# Nanobody mutations on a Desulfobacterales response regulator domain

The nanobody covered the exposed face of a helix near the target's N-terminus, along with a neighbouring loop and the hydrophobic groove between them. The target was a response regulatory domain-containing protein from Desulfobacterales. All structures and outcomes here came from computation, and remain plausible but untested predictions.

Target sequence: MKKVLVVDDDPDITLLVKTKLEKTGRYTVIFTNAGADTLRLAGSEKPDLILCDIDMPDKFGGDVARELGEDEDTRDIPVLFFSSLVSPGDIRDGMVGGRQMVSKSSAPEELIQRIDGMLA

Starting nanobody: EVQLVESGGGLVQPGGSLRLSCTASGMALDFPVMGWYRQAPGNQRELAATITILGKTEYADSVKGRFTISRDKNTVYLQMNSLKPEDTAVYYCHLRQYVGFVPGEDYWGQGTQVTVSS

Folding the sequences together gives this model.
């Protein structure tokens, strides 16, 4: 059972992601609604993947990714960005600007398949 | 479109009980939170209770211990026990639709009158 940390300031989104991922029977989901908590939770919970919103009011997701990469306990954890600001057409090979990314407007099955692929 | 069907209101005496229900139907995909709000005459609409799709509940302090919210798929129930005259209000079912992970519309029921009087 793989562990996913979901970071998003919208509690409805973290709830929906948890519901969809755990329904597969392959994931356990922990979440936070504050970007500032991400490094602490990544270190203590040691997730297999971090799904991180890019547009959080307390902390930009790029700053979160940088902090994770600078810490030896968390730098190897894959980060997948989750954005409402990009369309699927803006994403090339799962990437935008050198970041692994999936659009919030994608079907939930696309998110699940993307996480499956990153953790295979 | 999402349609909300509310039932269960009415007139009861103090100390009585009522059970409200609200069923969401249509092309609804996901409702992460469903709940009940109430509006007494001359007051603003206020939260009474909410329940998440995972079963986590929250209650206004004024109803804690007397009201119990529960959920079965797209139906939410509010069991109201030990009713007091101050519970008299129009009760509105509320939900926010999500399509995938994008917020959709907020939906409100038409309201159900609950009257508690001797």
């Amino acid at each position: 059972m793989k562990k996913v940390l979901v970071v998003d300031d919208d509690p409805d989104i973290t709830l929906l992601v948890k519901t969809k991922l755990e329904k597969t029977g392959r994931y356990t989901v922990i979440f936070t609604n504050a970007g500032a908590d991400t490094l602490r939770l990544a270190g203590s919970e040691k997730p297999d993947l971090i799904l991180c919103d890019i547009d959080m009011p307390d902390k930009f997701g790029g700053d979160v990714a940088r902090e994770l990469g600078e810490d030896e306990d968390t730098r190897d954890i894959p980060v997948l960005f989750f954005s409402s600001l990009v369309s699927p057409g803006d994403i090339r090979d799962g990437m935008v600007g050198g970041r692994q990314m999936v659009s919030k407007s994608s079907a939930p099955e696309e998110l699940i398949q993307r996480i499956d692929g990153m953790l295979a | 479109e999402v349609q909300l069907v509310e039932s269960g209101g009415g007139l009861v005496q103090p100390g009585g009980s009522l059970r409200l229900s609200c069923t969401a139907s249509g092309m609804a995909l996901d409702f992460p939170v469903m709940g009940w709000y109430r509006q007494a005459p001359g007051n603003q609409r206020e939260l009474a209770a909410t329940i998440t799709i995972l079963g986590k509940t929250e209650y206004a302090d004024s109803v804690k211990g007397r009201f119990t919210i529960s959920r079965d798929k797209n139906t939410v129930y509010l069991q109201m026990n030990s009713l007091k005259p101050e519970d008299t209000a129009v009760y509105y079912c509320h939900l926010r639709q999500y399509v995938g992970f994008v917020p959709g519309e907020d939906y409100w029921g038409q309201g159900t009158q609950v009257t508690v009087s001797s």

Numbering runs sequentially along each chain, without an antibody scheme. At the start, the binder's CDR1 formed a salt bridge from Asp30 to target Lys20, and its CDR2 lay against target Leu15, Lys18 and Thr19. In CDR3, Tyr98 hydrogen-bonded to target Asp10 and Asp12, and Phe101 sat in the groove.

## 1. T52S and I53L

This pair of CDR2 mutations was predicted to weaken binding. Binder Thr52 and Ile53 had both rested on target Leu15, with Ile53 also reaching Thr19. The variant had no reliable docking position, so neither mutation could be singled out. The starting nanobody remained the working design.

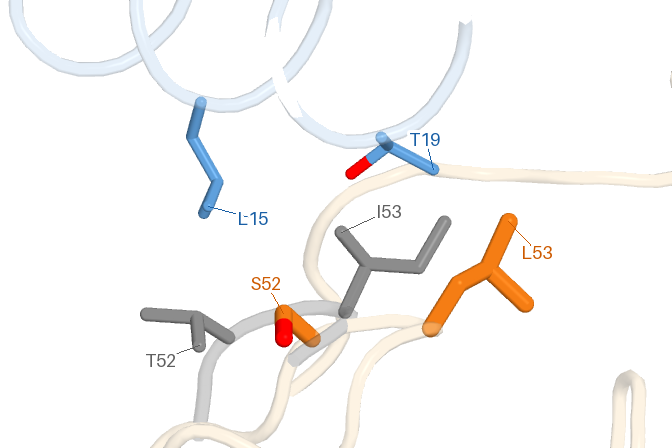
T52S and I53L near target Leu15 and Thr19, with old side chains gray, new ones orange and target residues blue. Dashes in these pictures mark polar contacts in a single prediction; only those that persist from model to model count as bonds in the text.

## 2. I53L and G100N

The variant was predicted to bind about as well as the working design and was not kept. Binder Leu53 held on to target Thr19 but lost Leu15. In CDR3, Gly100 had only grazed target Leu16 and Pro108, whereas Asn100 lay against Ser105 and Ser106 and hydrogen-bonded to the Ser105 backbone. The gain and loss may have cancelled.

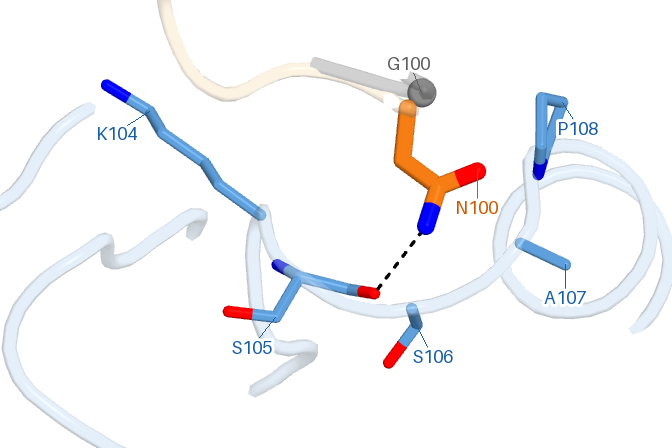
G100N beside the target stretch from Lys104 to Pro108.

## 3. I53L

Alone, I53L was expected to hurt and was dropped. Isoleucine's contacts with target Leu15 and Thr19 gave way to an uncertain placement of the binder. Leucine branches farther from the backbone and perhaps fitted this arrangement less well. The result implied that G100N had compensated in variant 2.

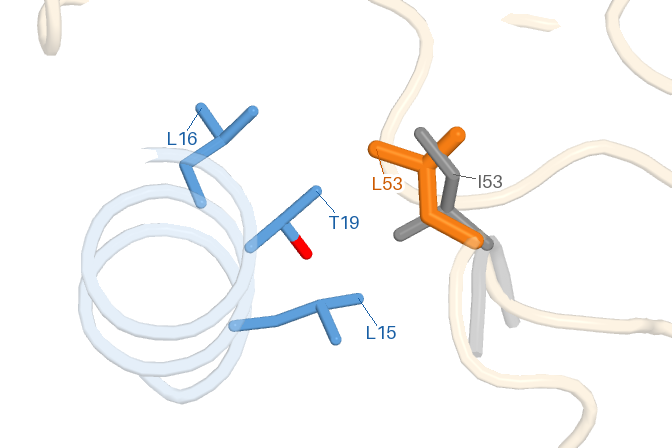
I53L with target Leu15, Leu16 and Thr19.

## 4. T52S and V102E

These mutations were predicted to bind worse together and were discarded. Binder Thr52 lost a methyl group next to target Leu15, and Val102, which had touched target Lys104 and Ser105, became acidic. With no dependable model of the complex, the cause stayed unclear.

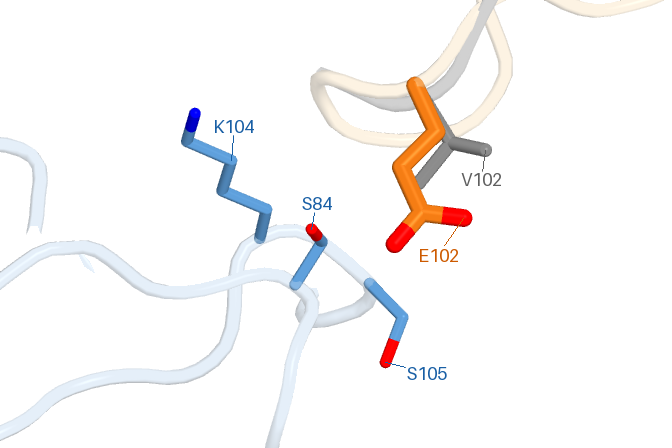
V102E with target Ser84, Lys104 and Ser105.

## 5. T52S and L54A

Combining these mutations was predicted to strengthen binding, and the variant became the working design. Binder Thr52 had leaned on target Leu15, and Leu54 on Leu15 and Lys18. Now Ser52 hydrogen-bonded to target Asp12, as did the backbones of residues 53 and 54, while Ala54 met Pro11. Binder Pro32 lost its contacts with the helix.

The smaller side chains probably let CDR2 shift and gather around the Asp12 carboxylate, a good acceptor for hydroxyl and backbone NH groups. Neither mutation was tested alone.

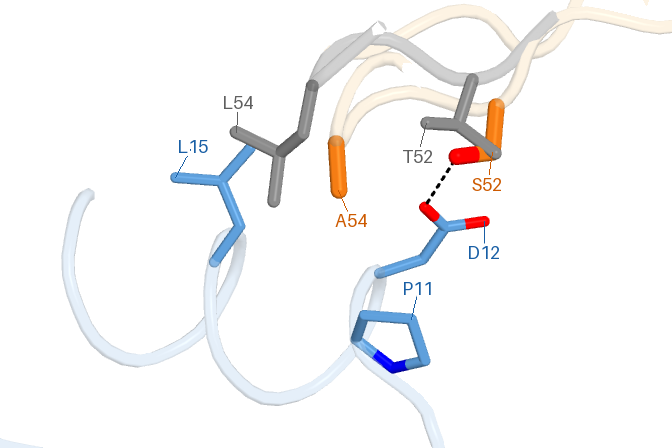
T52S and L54A with target Pro11, Asp12 and Leu15, the old binder laid onto the new pose.

## 6. F31I and I53E

The pair was predicted to weaken binding greatly and was rejected. In the working design, Phe31 of CDR1 touched target Thr19, and Ile53 lay against Asp12 and Leu16. The variant could not be placed reliably. Glutamate beside Asp12 might have been repelled, although losing the aromatic ring could also have mattered.

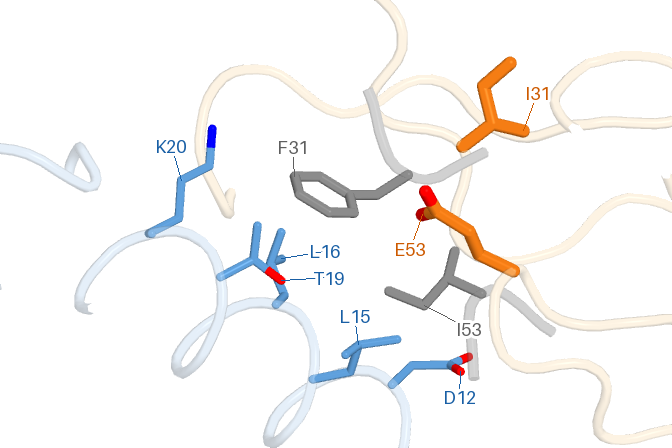
F31I and I53E laid onto the earlier pose, with target Asp12, Leu15, Leu16, Thr19 and Lys20.

## 7. A54G and V102E

This variant was predicted to bind much worse and was set aside, with no clear bound arrangement. Binder Ala54 had touched target Pro11 and bonded to Asp12 through its backbone, while Val102 lay on Lys104 and Ser105. Glycine removed the methyl group and may have loosened CDR2, but this variant alone could not separate the mutations.

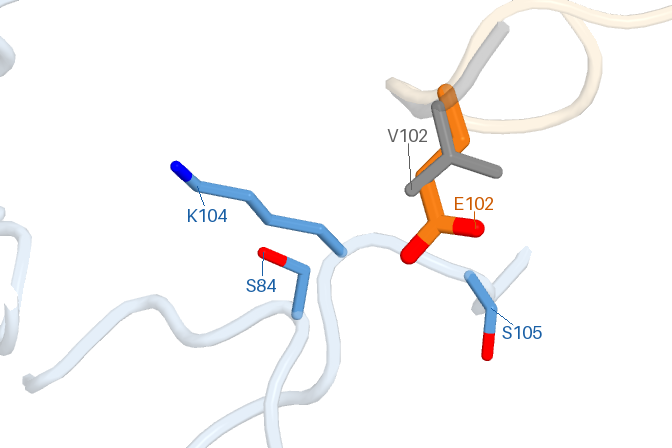
V102E beside target Ser84, Lys104 and Ser105.

## 8. Y98W

Y98W was expected to make little difference, and tyrosine stayed. Binder Tyr98 had covered target Ile13 and Leu16, and tryptophan kept these contacts while also touching Asp12. The site apparently accommodated a larger ring without rewarding it.

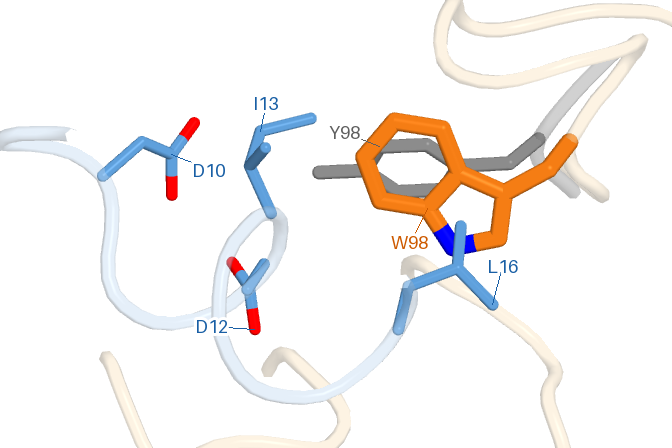
Y98W with target Asp10, Asp12, Ile13 and Leu16.

## 9. S52R and F101I

Together these were expected to hurt badly, and neither was kept. Binder Ser52 had bonded to target Asp12. Phe101 had filled the groove lined by target Leu16, Val17, Lys20, Phe82, Lys104, Pro108 and Leu111, with a backbone hydrogen bond to Lys104. No convincing complex emerged. Arginine may have been too long despite its complementary charge, or isoleucine too short.

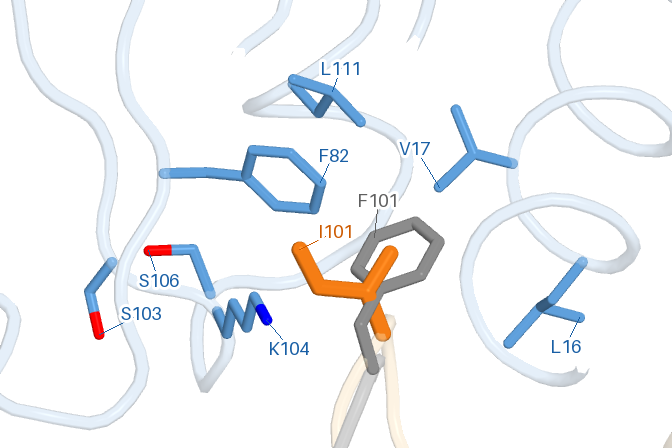
F101I among target Leu16, Val17, Phe82, Lys104 and Leu111.

## 10. G100L

G100L was predicted to weaken binding sharply and was dropped. Binder Gly100 had skimmed target Leu16, Lys104, Ser106 and Pro108, and with leucine the docking became uncertain. Asparagine had been accommodated before CDR2 shifted, so glycine was not always required. A bulky nonpolar group may have crowded this arrangement.

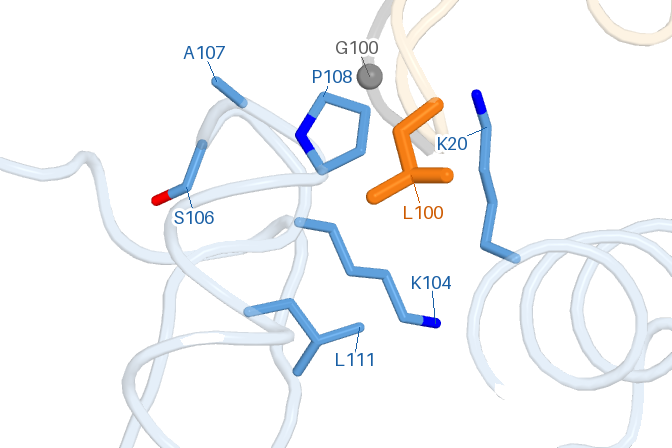
G100L near target Lys20, Lys104, Ser106 and Pro108.

## 11. F101Q

With F101Q, the nanobody was predicted to bind far worse, so phenylalanine stayed. The ring had nestled against target Leu16, Val17, Phe82 and Leu111, whereas the glutamine variant found no settled position. A flexible polar amide was probably a poor substitute in so hydrophobic a groove.

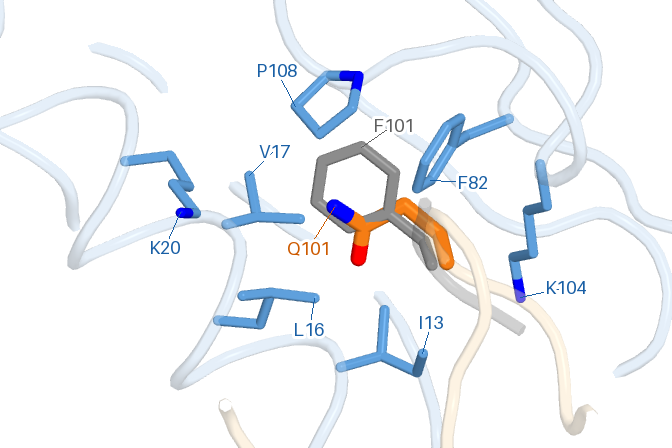
F101Q with target Leu16, Val17, Lys20, Phe82 and Pro108.

## 12. S52V and V99R

These mutations were expected to hurt considerably and were discarded. Valine could not make binder Ser52's hydrogen bond to target Asp12. In CDR3, arginine added positive charge where Val99 had brushed target Lys104. Either could explain why the binder's placement became unreliable.

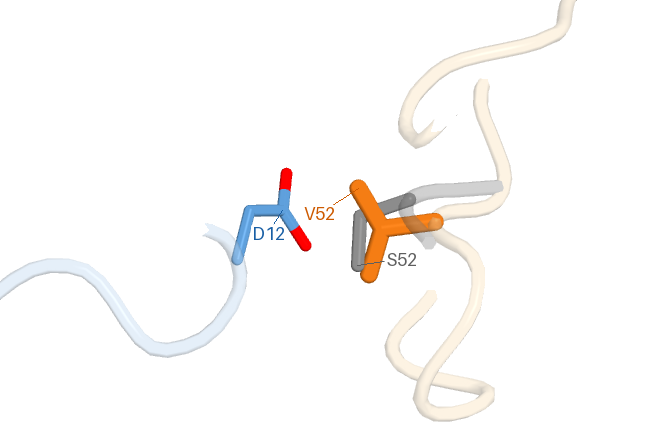
S52V laid onto the earlier pose, beside target Asp12.

## 13. Y98R and F101S

The double mutation was predicted to weaken binding severely and was rejected. It removed the binder's rings from both the target's Ile13–Leu16 patch and the groove, and no trustworthy complex remained. Serine would probably leave the groove empty, consistent with F101Q, but arginine's share was unknown.

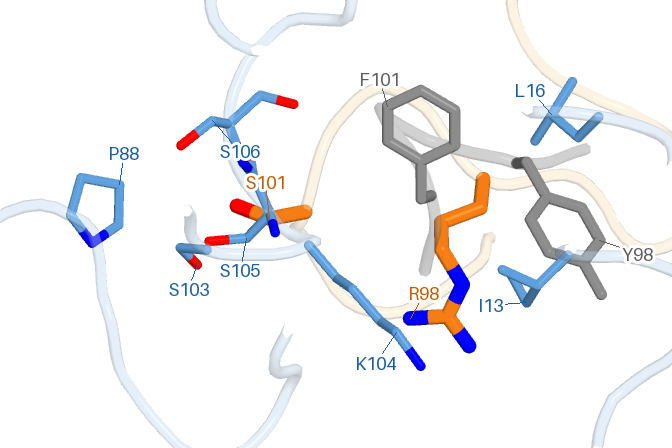
Y98R and F101S laid onto the earlier pose, with target Ile13, Leu16, Lys104 and Ser105.

## 14. I53N

I53N was predicted to bind much worse and was not retained. Binder Ile53 had bonded to target Asp12 through its backbone and rested its side chain on Leu16. The asparagine variant lacked a well-defined position, suggesting that nonpolar contact helped hold that backbone in place.

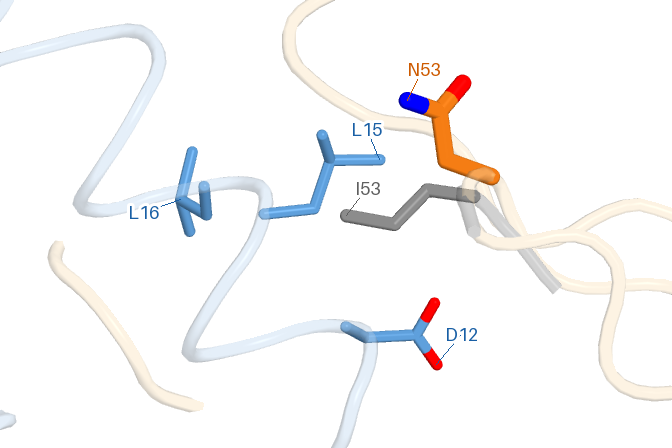
I53N with target Asp12, Leu15 and Leu16.

## 15. S52T and E105Q

This pair was expected to hurt substantially and was dropped, its docking left unresolved. The binder's Glu105, in CDR3, had made no lasting target contact, while Ser52 had bonded to target Asp12. Threonine kept the hydroxyl, but its methyl may have crowded the shifted loop. An indirect effect of E105Q remained possible.

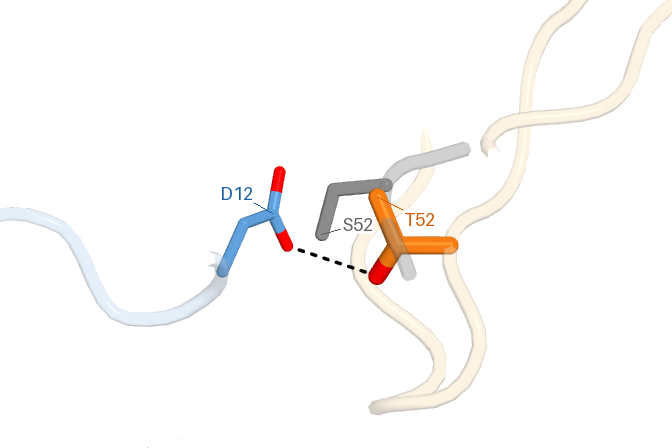
S52T beside target Asp12.

## 16. V102E

On its own, V102E was predicted to strengthen binding and joined the working design. Binder Glu102 touched target Lys104 and Ser105, as valine had, and Tyr98 gained contact with Asp12. Attraction to the lysine was plausible, although no salt bridge was seen. Variant 7 differed from this one only by A54G, pointing to glycine as the liability there.

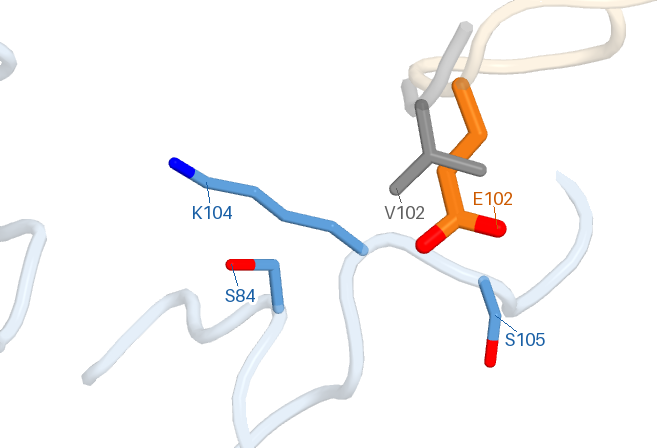
V102E with target Ser84, Lys104 and Ser105.

## 17. D30E and I53L

The variant was predicted to bind far better and became the working design. Neither Asp30 nor Glu30 of the binder made steady contact with the target. Leu53, like Ile53, lay against target Asp12, Leu15 and Leu16 and kept its backbone bond to Asp12. The contacts did not explain the gain, and neither mutation could take sole credit. Leucine may have suited the shifted CDR2 better than the original arrangement.

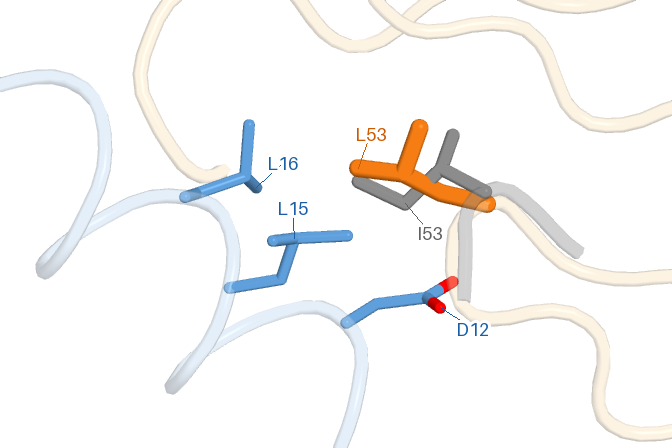
I53L with target Asp12, Leu15 and Leu16.

## The final design and what the target wanted

The best design carried D30E, T52S, I53L, L54A and V102E. It was predicted to bind far better than the starting nanobody, with a confidently modelled interface.

Final nanobody: EVQLVESGGGLVQPGGSLRLSCTASGMALEFPVMGWYRQAPGNQRELAATISLAGKTEYADSVKGRFTISRDKNTVYLQMNSLKPEDTAVYYCHLRQYVGFEPGEDYWGQGTQVTVSS

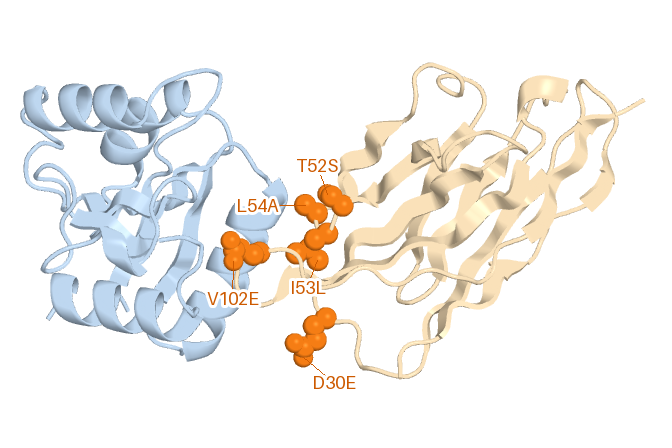
The final complex, with the target pale blue, the binder pale orange and side chains differing from the start as orange spheres.

The predictions favored two anchors. One was CDR2 gathered around target Asp12, with a small hydroxyl side chain at binder position 52, an aliphatic one at 53 against Leu15 and Leu16, and alanine at 54 beside Pro11. The other was binder Phe101 in the groove between target Leu16, Val17, Phe82, Pro108 and Leu111.

Around these anchors, they favored an aromatic residue at binder position 98 and glutamate at 102, near target Lys104 and Ser105. Binder Phe31 was retained against target Leu16 and Thr19.

They disfavored polar residues at binder positions 53 and 101, glycine at 54 and leucine at 100. Larger replacements for Ser52 also fared poorly, though only in pairs. Context mattered, since I53L and V102E each appeared in poorer variants before joining the best one.